# Fitting a minibinder to a DUF4911 protein

How can a small protein cover a surface where oily side chains lie among charged and polar ones? Burying hydrocarbon is generally favorable, but a polar group that loses its water needs a new partner. This is the problem posed by the target, a DUF4911 domain-containing protein from Calditrichota.

Target sequence: MQNLIKEMQKVKVYELEPQQLDDLLASAEIIFERDTLISGFIRILKYNNYFITQETTDKNKVVLRLYKSEEEARALVNDHLDTYDQMWDGCGCRVDYYA

Starting minibinder, 94 residues: SSNFPLFPREDVEKMSDEELRREFRILFEEVKELPSFFIAVNLYAIIKELIERMSKEEAREFLERIIRELEKEDGEAYKIYVQFLKGLLARVNQ

Backbone model:
């Protein structure tokens, strides 16, 4: 985990090998997760004082972003989730995504 | 590694027309390769801002073109995303 954090500090976006995802999820605390129809689960992970957003894309890539604080990570995720909810409301095609 | 930007809505609203069109081109190509949640949502915010700056006729043509291109892609994520864009198109047509 600490080597991953060091590498993530060098870039804006870090691509994790898909086979490493289970180890990542076992090493960090999942403090937020939501299943999406677009790209599976999105998550906020906590490891020590680090906060990481994680998504898995349709192309089976795992994409990580590092944040300075929980507040920053949640703010960005919530902003995107607000847009996502508006996307559903605007189309009139909402499925029972949470059930 | 992929370098796809994330912008909160307030940053998108502050972009110039040239910045919006640049980010649109980047994200639109990315979503055709990689329909991720963050990419798709950011692209939607950019499209929404662009069409608010267009005439109704320009916005309709822009959305119809994007929808036609994404309908060529296979996958449930693209079908869902096309429905989101059709929602925008319906509002333009009001």
């Amino acid at each position: 985990m600490q080597n991953l954090i060091k590498e993530m500090q060098k870039v804006k976006v870090y691509e994790l090998e898909p086979q490493q995802l289970d180890d990542l999820l076992a090493s960090a605390e999942i403090i937020f997760e939501r299943d999406t129809l677009i790209s599976g689960f999105i998550r906020i992970l906590k490891y020590n004082n680090y906060f990481i957003t994680q998504e898995t894309t349709d192309k089976n890539k795992v994409v990580l972003r590092l944040y300075k604080s929980e507040e920053e990570a949640r703010a960005l995720v919530n902003d995107h989730l607000d847009t996502y909810d508006q996307m559903w409301d605007g189309c009139g095609c909402r499925v029972d995504y949470y059930a | 590694s992929s370098n796809f930007p994330l912008f909160p809505r307030e940053d998108v609203e502050k972009m110039s027309d040239e910045e919006l069109r640049r980010e649109f081109r980047i994200l639109f190509e990315e979503v055709k390769e990689l329909p991720s949640f963050f990419i798709a949502v950011n692209l939607y915010a950019i499209i929404k801002e662009l069409i608010e700056r267009m005439s109704k006729e320009e916005a309709r043509e822009f959305l119809e073109r994007i929808i036609r291109e994404l309908e060529k892609e296979d996958g449930e994520a693209y079908k869902i995303y096309v429905q989101f864009l059709k929602g925008l198109l319906a509002r333009v047509n009001q």

Nothing here is measured in an assay; the structures and all effects on binding are a model's predictions. Each mutant is made from, and compared with, the parent sequence, meaning the best design so far.

## 1. S1V and N42H

The binder's terminal Ser1 grazes target Val13, and Asn42 in helix 3 hydrogen-bonds to target His80. What do S1V and N42H do together?

Prediction: The pair is expected to hurt binding and is dropped. Val1 only brushes target Lys12, and His42 only brushes His80. The lost hydrogen bond is a plausible cause, though neither substitution is tested alone.

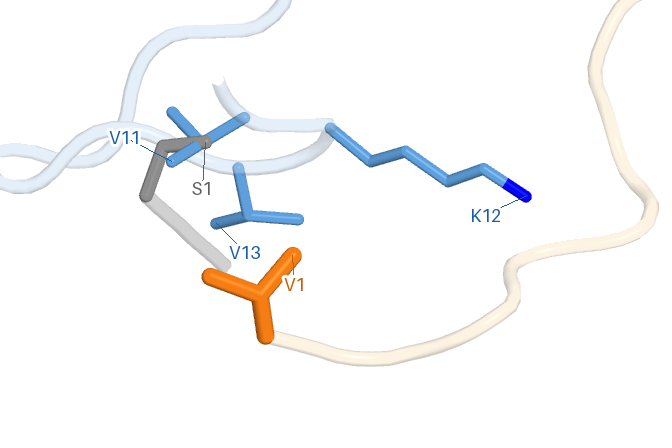
S1V near target Val11, Lys12 and Val13, with the old binder overlaid on the new pose (old side chain gray, new orange, target residues blue). In every panel, a dashed line is a polar contact in that particular model; the description keeps to bonds found in a majority of the models.

## 2. F37D and N42I

In binder helix 3, Phe37 nestles among target Thr36, Ile42, His80, Leu81 and Tyr84, while Asn42 bonds to His80. What follows from F37D with N42I?

Prediction: This mutant is predicted to impair binding severely. Neither new residue can be placed reliably. A charge in a largely nonpolar pocket is probably costly, and isoleucine cannot replace asparagine's hydrogen bond.

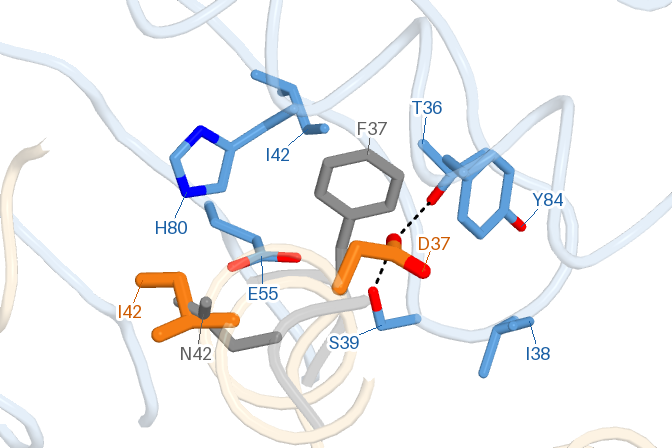
F37D and N42I with target Thr36, Ile42, His80 and Tyr84.

## 3. E33A and P35G

Glu33 in binder helix 2 skims target Lys59, and Pro35 in the following loop rests against the same lysine. How do E33A and P35G fare?

Prediction: They are predicted to improve binding, and both enter the parent sequence. Gly35 forms a backbone-to-backbone hydrogen bond with target Asp58, and binder Leu34 gains backbone bonds to target Thr57 and Lys59. Glycine's flexibility may let the two backbones align, although Ala33, still skimming Lys59, could also contribute.

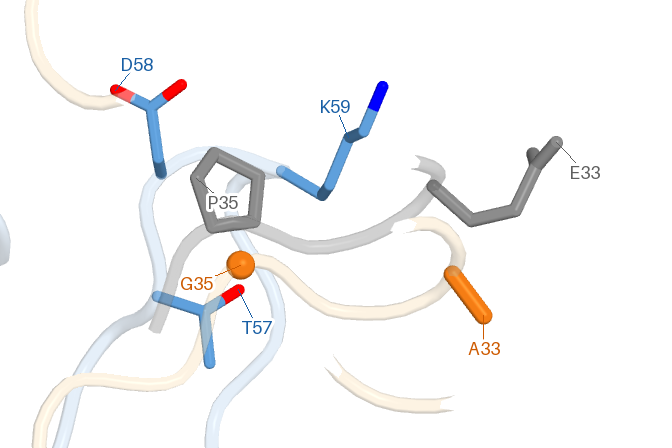
P35G and E33A beside target Thr57, Asp58 and Lys59.

## 4. I39V

Ile39 in binder helix 3 lightly touches target Arg65. Does trimming it with I39V matter?

Prediction: Binding is expected to stay about the same, so Ile39 remains. Valine makes the same glancing contact, suggesting that the extra carbon adds little.

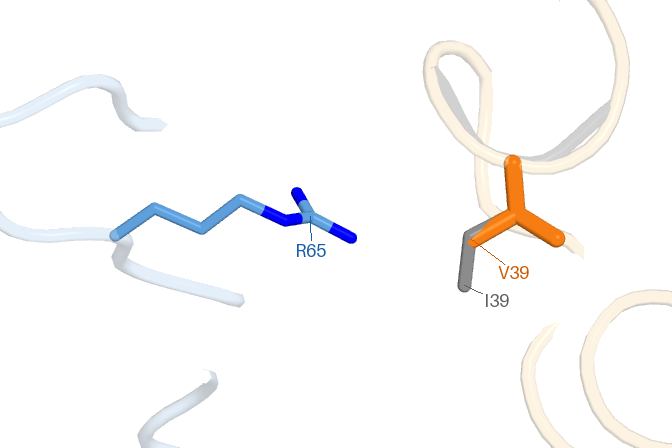
I39V next to target Arg65.

## 5. S36T and F37H

Binder loop residue Ser36 hydrogen-bonds to target Glu55, and Phe37 lies against target Thr36, Ile38, Ile42, Leu81 and Tyr84. What about S36T with F37H?

Prediction: The combination is predicted to impair binding. Thr36 bonds instead to the backbones of target Ile38 and Asp58. His37 sits outside the pocket, against target Glu55, Thr57 and Val63, and hydrogen-bonds to Arg65. The more polar ring may prefer these surroundings, but either substitution could drive the rearrangement.

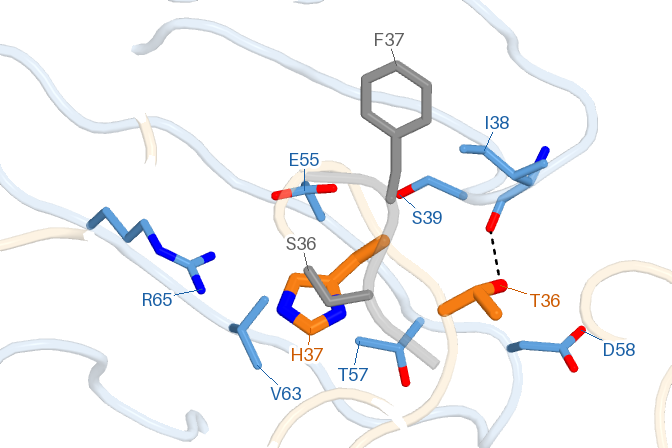
F37H and S36T among target Ile38, Glu55, Thr57, Asp58 and Arg65.

## 6. I80R

Ile80 in binder helix 5 presses against target Leu37, Ile38, Trp88 and Tyr97. What is the effect of I80R?

Prediction: It is expected to hurt binding badly. Of those partners, arginine keeps only Trp88. Its long, charged side chain is probably a poor match for this aliphatic and aromatic patch.

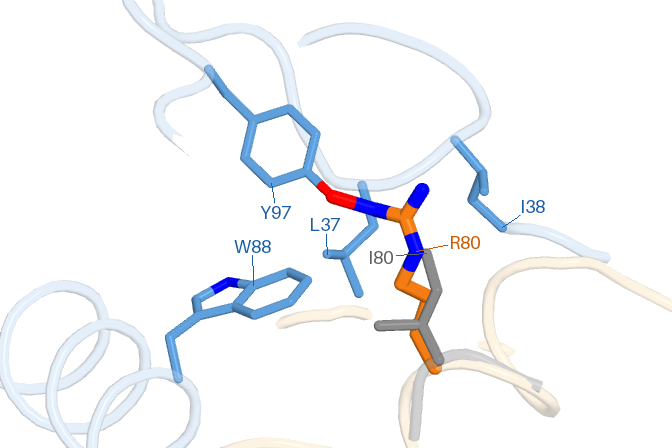
I80R with target Leu37, Ile38, Trp88 and Tyr97.

## 7. F37H

Binder Phe37 occupies the pocket lined by target Ile42, Leu81 and Tyr84. What does F37H do by itself?

Prediction: Alone, it is predicted to impair binding greatly. No dependable bound arrangement emerges. Histidine is aromatic but smaller and more polar than phenylalanine, so the pocket seems to need a hydrophobic ring.

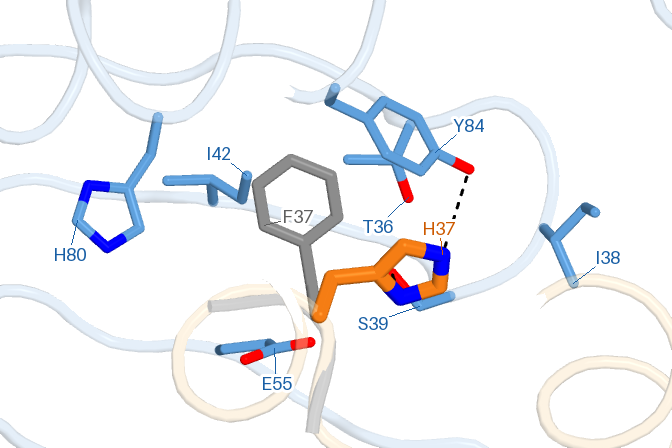
F37H with target Thr36, Ile38, Ile42 and Tyr84.

## 8. F84W

Phe84 in binder helix 5 sits among target Tyr84, Met87, Trp88 and Cys91. How does the larger ring of F84W fare?

Prediction: The substitution is expected to hurt binding severely. Tryptophan retains only target Tyr84 and Met87, and binder Leu34 and Gly35 lose their backbone pairing with target Lys59 and Asp58. The extra bulk may push the binder out of register.

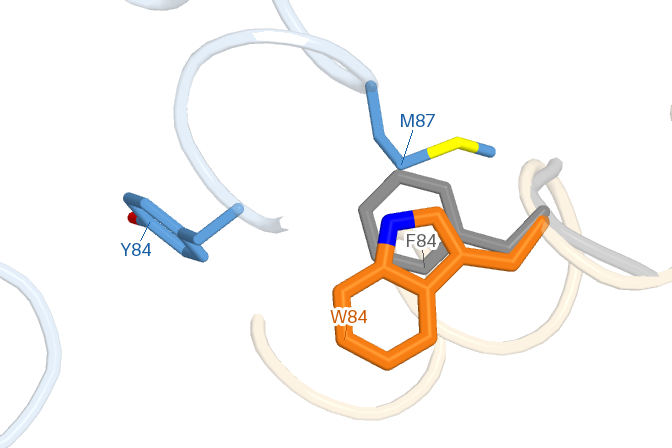
F84W near target Tyr84 and Met87, with the old binder overlaid on the new pose.

## 9. A33Q and F37H

Ala33 in binder helix 2 grazes target Lys59, while Phe37 fills its nonpolar pocket. What happens when A33Q accompanies F37H?

Prediction: Together they are predicted to impair binding sharply. Gln33 merely brushes target Lys59 and Lys61. His37 keeps the backbone bond to target Glu55 but lies against Tyr84 alone, and binder Asn42 loses its bond to target His80. Given mutant 7, histidine is probably enough to explain the result.

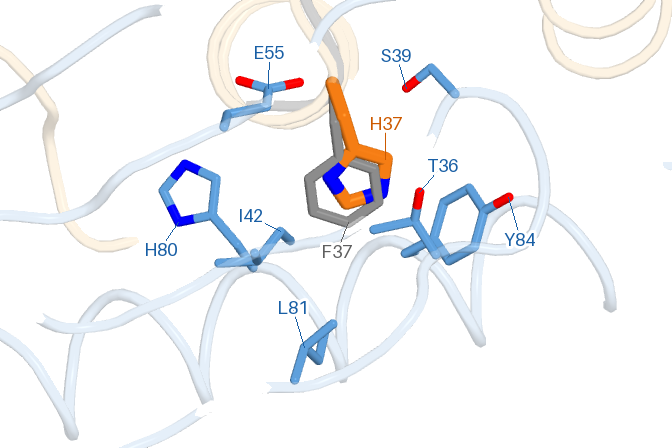
F37H with target Ile42, Glu55, Leu81 and Tyr84.

## 10. F4Y

Phe4, in the binder's opening loop, makes faint contact with target Val13 and Arg65. What does adding a hydroxyl through F4Y do?

Prediction: It is expected to help binding, and Tyr4 joins the parent sequence. The ring's contacts stay faint, while binder Pro5 settles against target Lys12. A hydroxyl may suit this partly polar edge, but the contacts give no firm explanation.

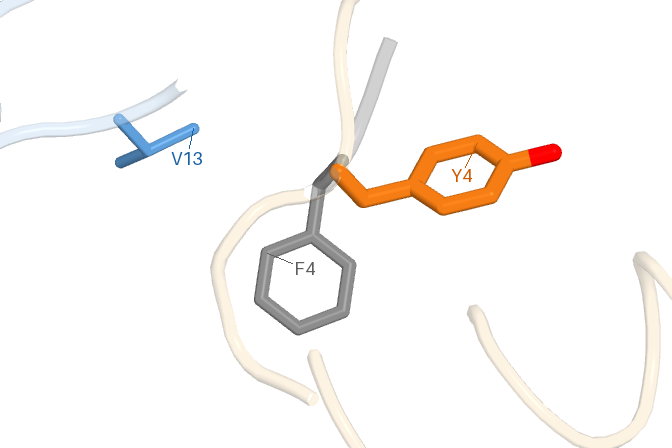
F4Y beside target Val13.

## 11. R9E

Arg9 in binder helix 1 forms a salt bridge with target Asp79 and hydrogen-bonds to both Asp79 and Thr83. What comes of reversing its charge with R9E?

Prediction: The reversal is predicted to impair binding greatly. Glu9 finds no lasting partner on the target. It cannot replace the salt bridge, and this acidic stretch of target helix probably repels it.

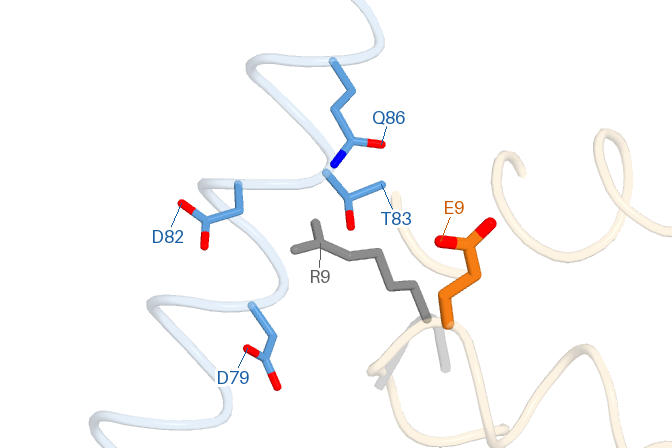
R9E with target Asp79, Asp82, Thr83 and Gln86.

## 12. A77M

Ala77 in binder helix 5 tucks against target Ile38 and Asp58. How does the longer side chain of A77M fare?

Prediction: It is expected to hurt binding a great deal. Met77 stays against Asp58 and adds a backbone hydrogen bond there, but loses Ile38. The backbone pairing of binder Leu34 and Gly35 with the target loop also breaks, suggesting there is too little room for methionine.

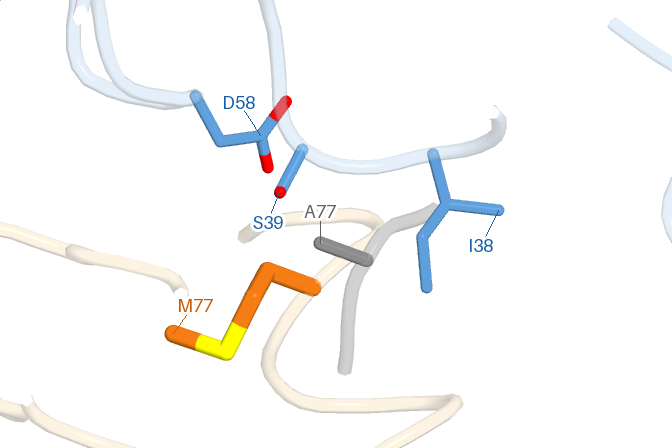
A77M near target Ile38, Ser39 and Asp58.

## 13. F7Y

Binder Phe7, in the opening loop, skims target Leu76, Asp79 and His80. What does F7Y change?

Prediction: This substitution is predicted to improve binding and is carried forward. Tyrosine skims the same residues, while binder Arg9 loses its salt bridge to Asp79, and binder Phe37 and Ala77 no longer rest on target Ile38. These contacts do not explain the gain.

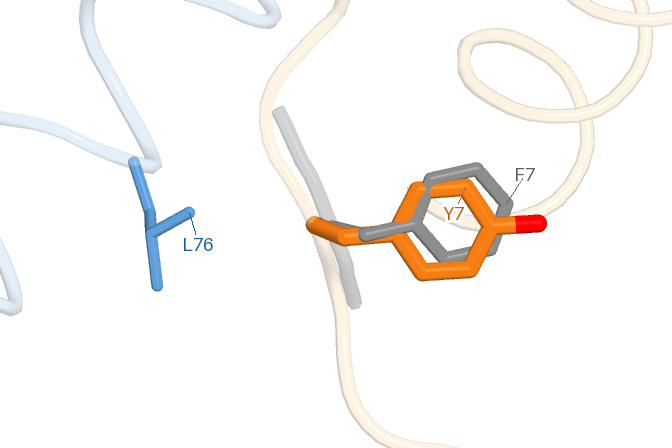
F7Y beside target Leu76.

## 14. E76K

Glu76 in binder helix 5 just reaches target Tyr97. What is the effect of the charge swap E76K?

Prediction: Little change in binding is expected, and Glu76 stays. Lysine makes no persistent target contact, so charge here probably matters little.

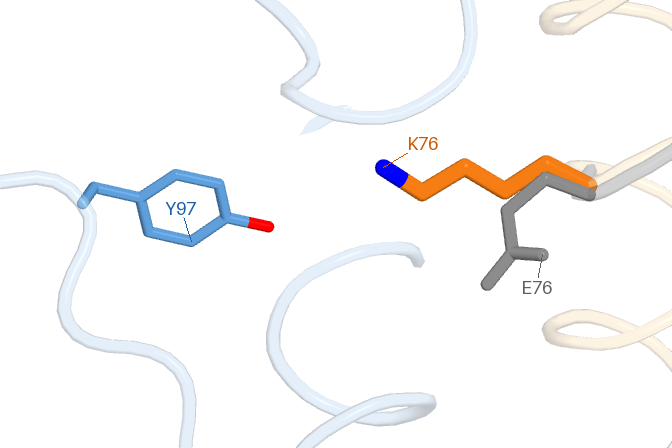
E76K near target Tyr97.

## 15. L6F

Leu6, in the binder's opening loop, leans on target Arg65 and His80. What does an aromatic ring bring in L6F?

Prediction: The ring is predicted to impair binding. Phe6 keeps His80 but trades Arg65 for target Leu76. Nearby, binder Pro5 leaves target Lys12, and binder Arg9 loses its backbone bond to target Asp79. The bulk may displace the loop, outweighing new contacts made by binder Tyr4.

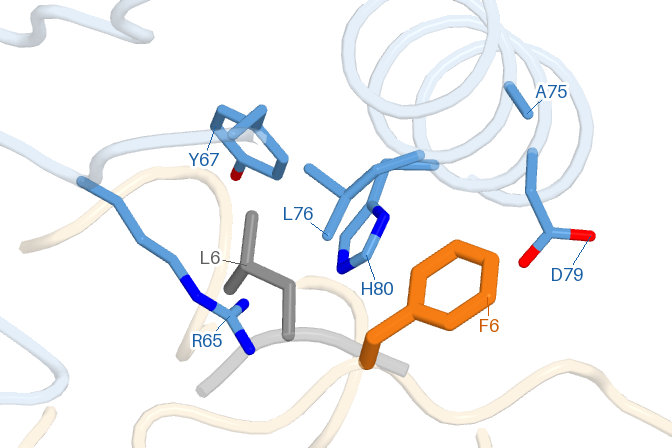
L6F among target Arg65, Leu76, Asp79 and His80.

## 16. K14R

Lys14 in binder helix 1 has no regular partner on the target. Does K14R make a difference?

Prediction: Predicted binding is essentially unchanged, and the parent sequence stands. Arginine finds no partner either, probably because this position lies away from the interface.

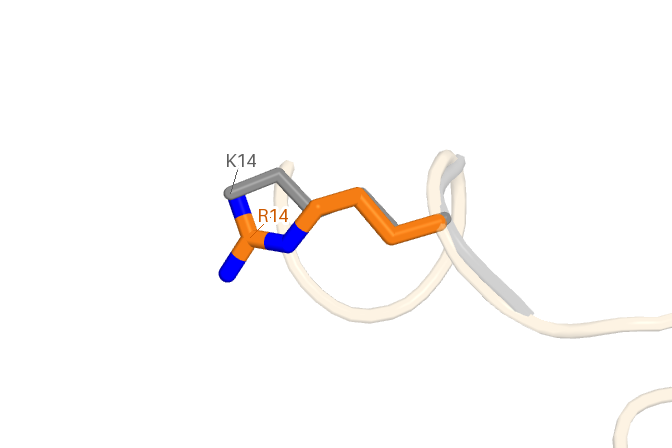
K14R, with no target residue close enough to draw.

## 17. Y81F and Q83K

In binder helix 5, Tyr81 rests on target Met87, and Gln83 grazes target Cys91, Cys93 and Tyr97. What do Y81F and Q83K do together?

Prediction: The pair is expected to leave binding much as it is, and neither is kept. Phe81 still covers Met87, suggesting that this contact needs only the ring. Lys83 lies against Cys93 and Tyr97 and hydrogen-bonds to the latter, so added contacts need not bring a net gain.

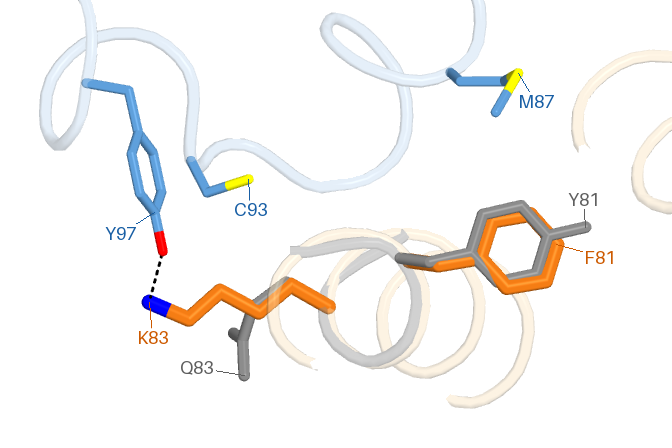
Q83K and Y81F with target Met87, Cys93 and Tyr97.

## 18. K32Q

Lys32 in binder helix 2 brushes target Lys59. What follows from removing its charge with K32Q?

Prediction: The effect on binding is predicted to be roughly neutral, so Lys32 remains. Glutamine brushes Lys59 too, and binder Leu34 picks up target Val63. Any repulsion between the lysines is probably weak.

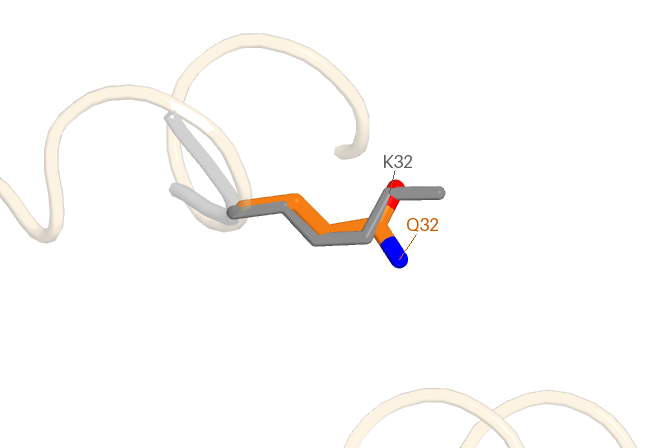
K32Q, with no target residue near enough to show.

## 19. I39R

Binder Ile39, in helix 3, makes only a glancing contact with target Arg65. How does I39R fare?

Prediction: It is expected to hurt binding and is dropped. Arg39 brings a positive charge close to Arg65, and contacts with target Lys12, Lys61 and Met87 are lost elsewhere. Repulsion would explain why arginine is penalized where uncharged valine is tolerated.

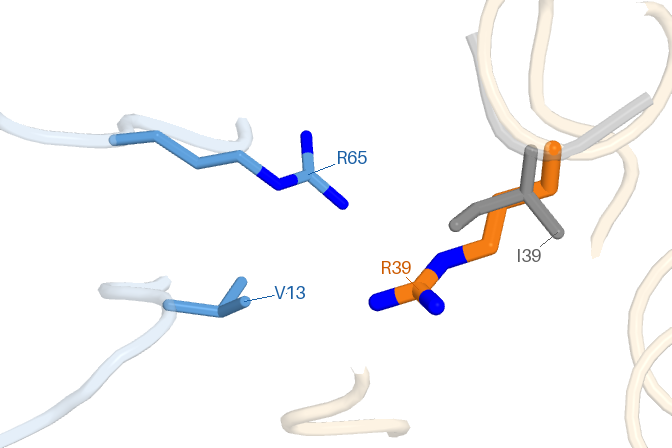
I39R near target Val13 and Arg65.

## What does this target want from a binder?

The best design is mutant 13, which carries F4Y, F7Y, E33A and P35G. Together these are predicted to improve binding greatly over the start, and the interface is modelled with confidence.

Final sequence: SSNYPLYPREDVEKMSDEELRREFRILFEEVKALGSFFIAVNLYAIIKELIERMSKEEAREFLERIIRELEKEDGEAYKIYVQFLKGLLARVNQ

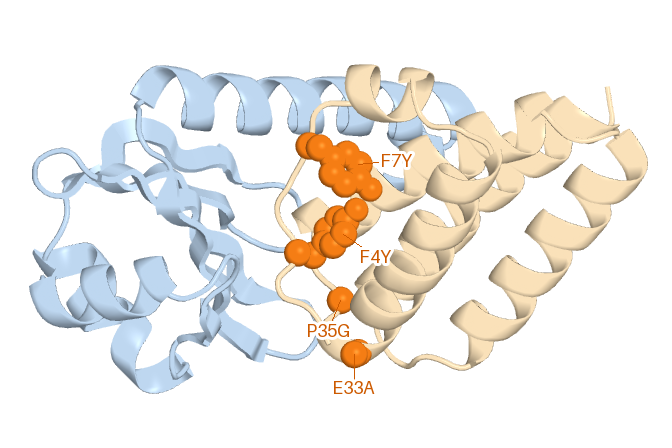
The whole final complex, with the target pale blue, the binder pale orange and side chains that differ from the start as orange spheres.

The predictions favor a closely fitted hydrophobic center. Binder Phe37 fills the pocket at target Ile42, Leu81 and Tyr84, with binder Phe38 and Val41 alongside. In helix 5, aliphatic Ile80 and aromatic Phe84 cover the patch around target Trp88, and position 77 does better as a small alanine.

Around that center, they favor matched polar groups. Binder Arg9 faces the target's acidic stretch, forming a salt bridge with Asp82 in the final model. Binder Ser36 and Asn42 hydrogen-bond to target Glu55 and His80, respectively. With Ala33 and Gly35 in place, the binder's backbone pairs with target Asp58 and Lys59. Tyrosine is preferred to phenylalanine at binder positions 4 and 7, for reasons that remain unclear.

On the binder, the predictions argue against polar or charged side chains at 37 and 80, extra bulk at 6, 77 and 84, a negative charge at 9, and a positive charge at 39.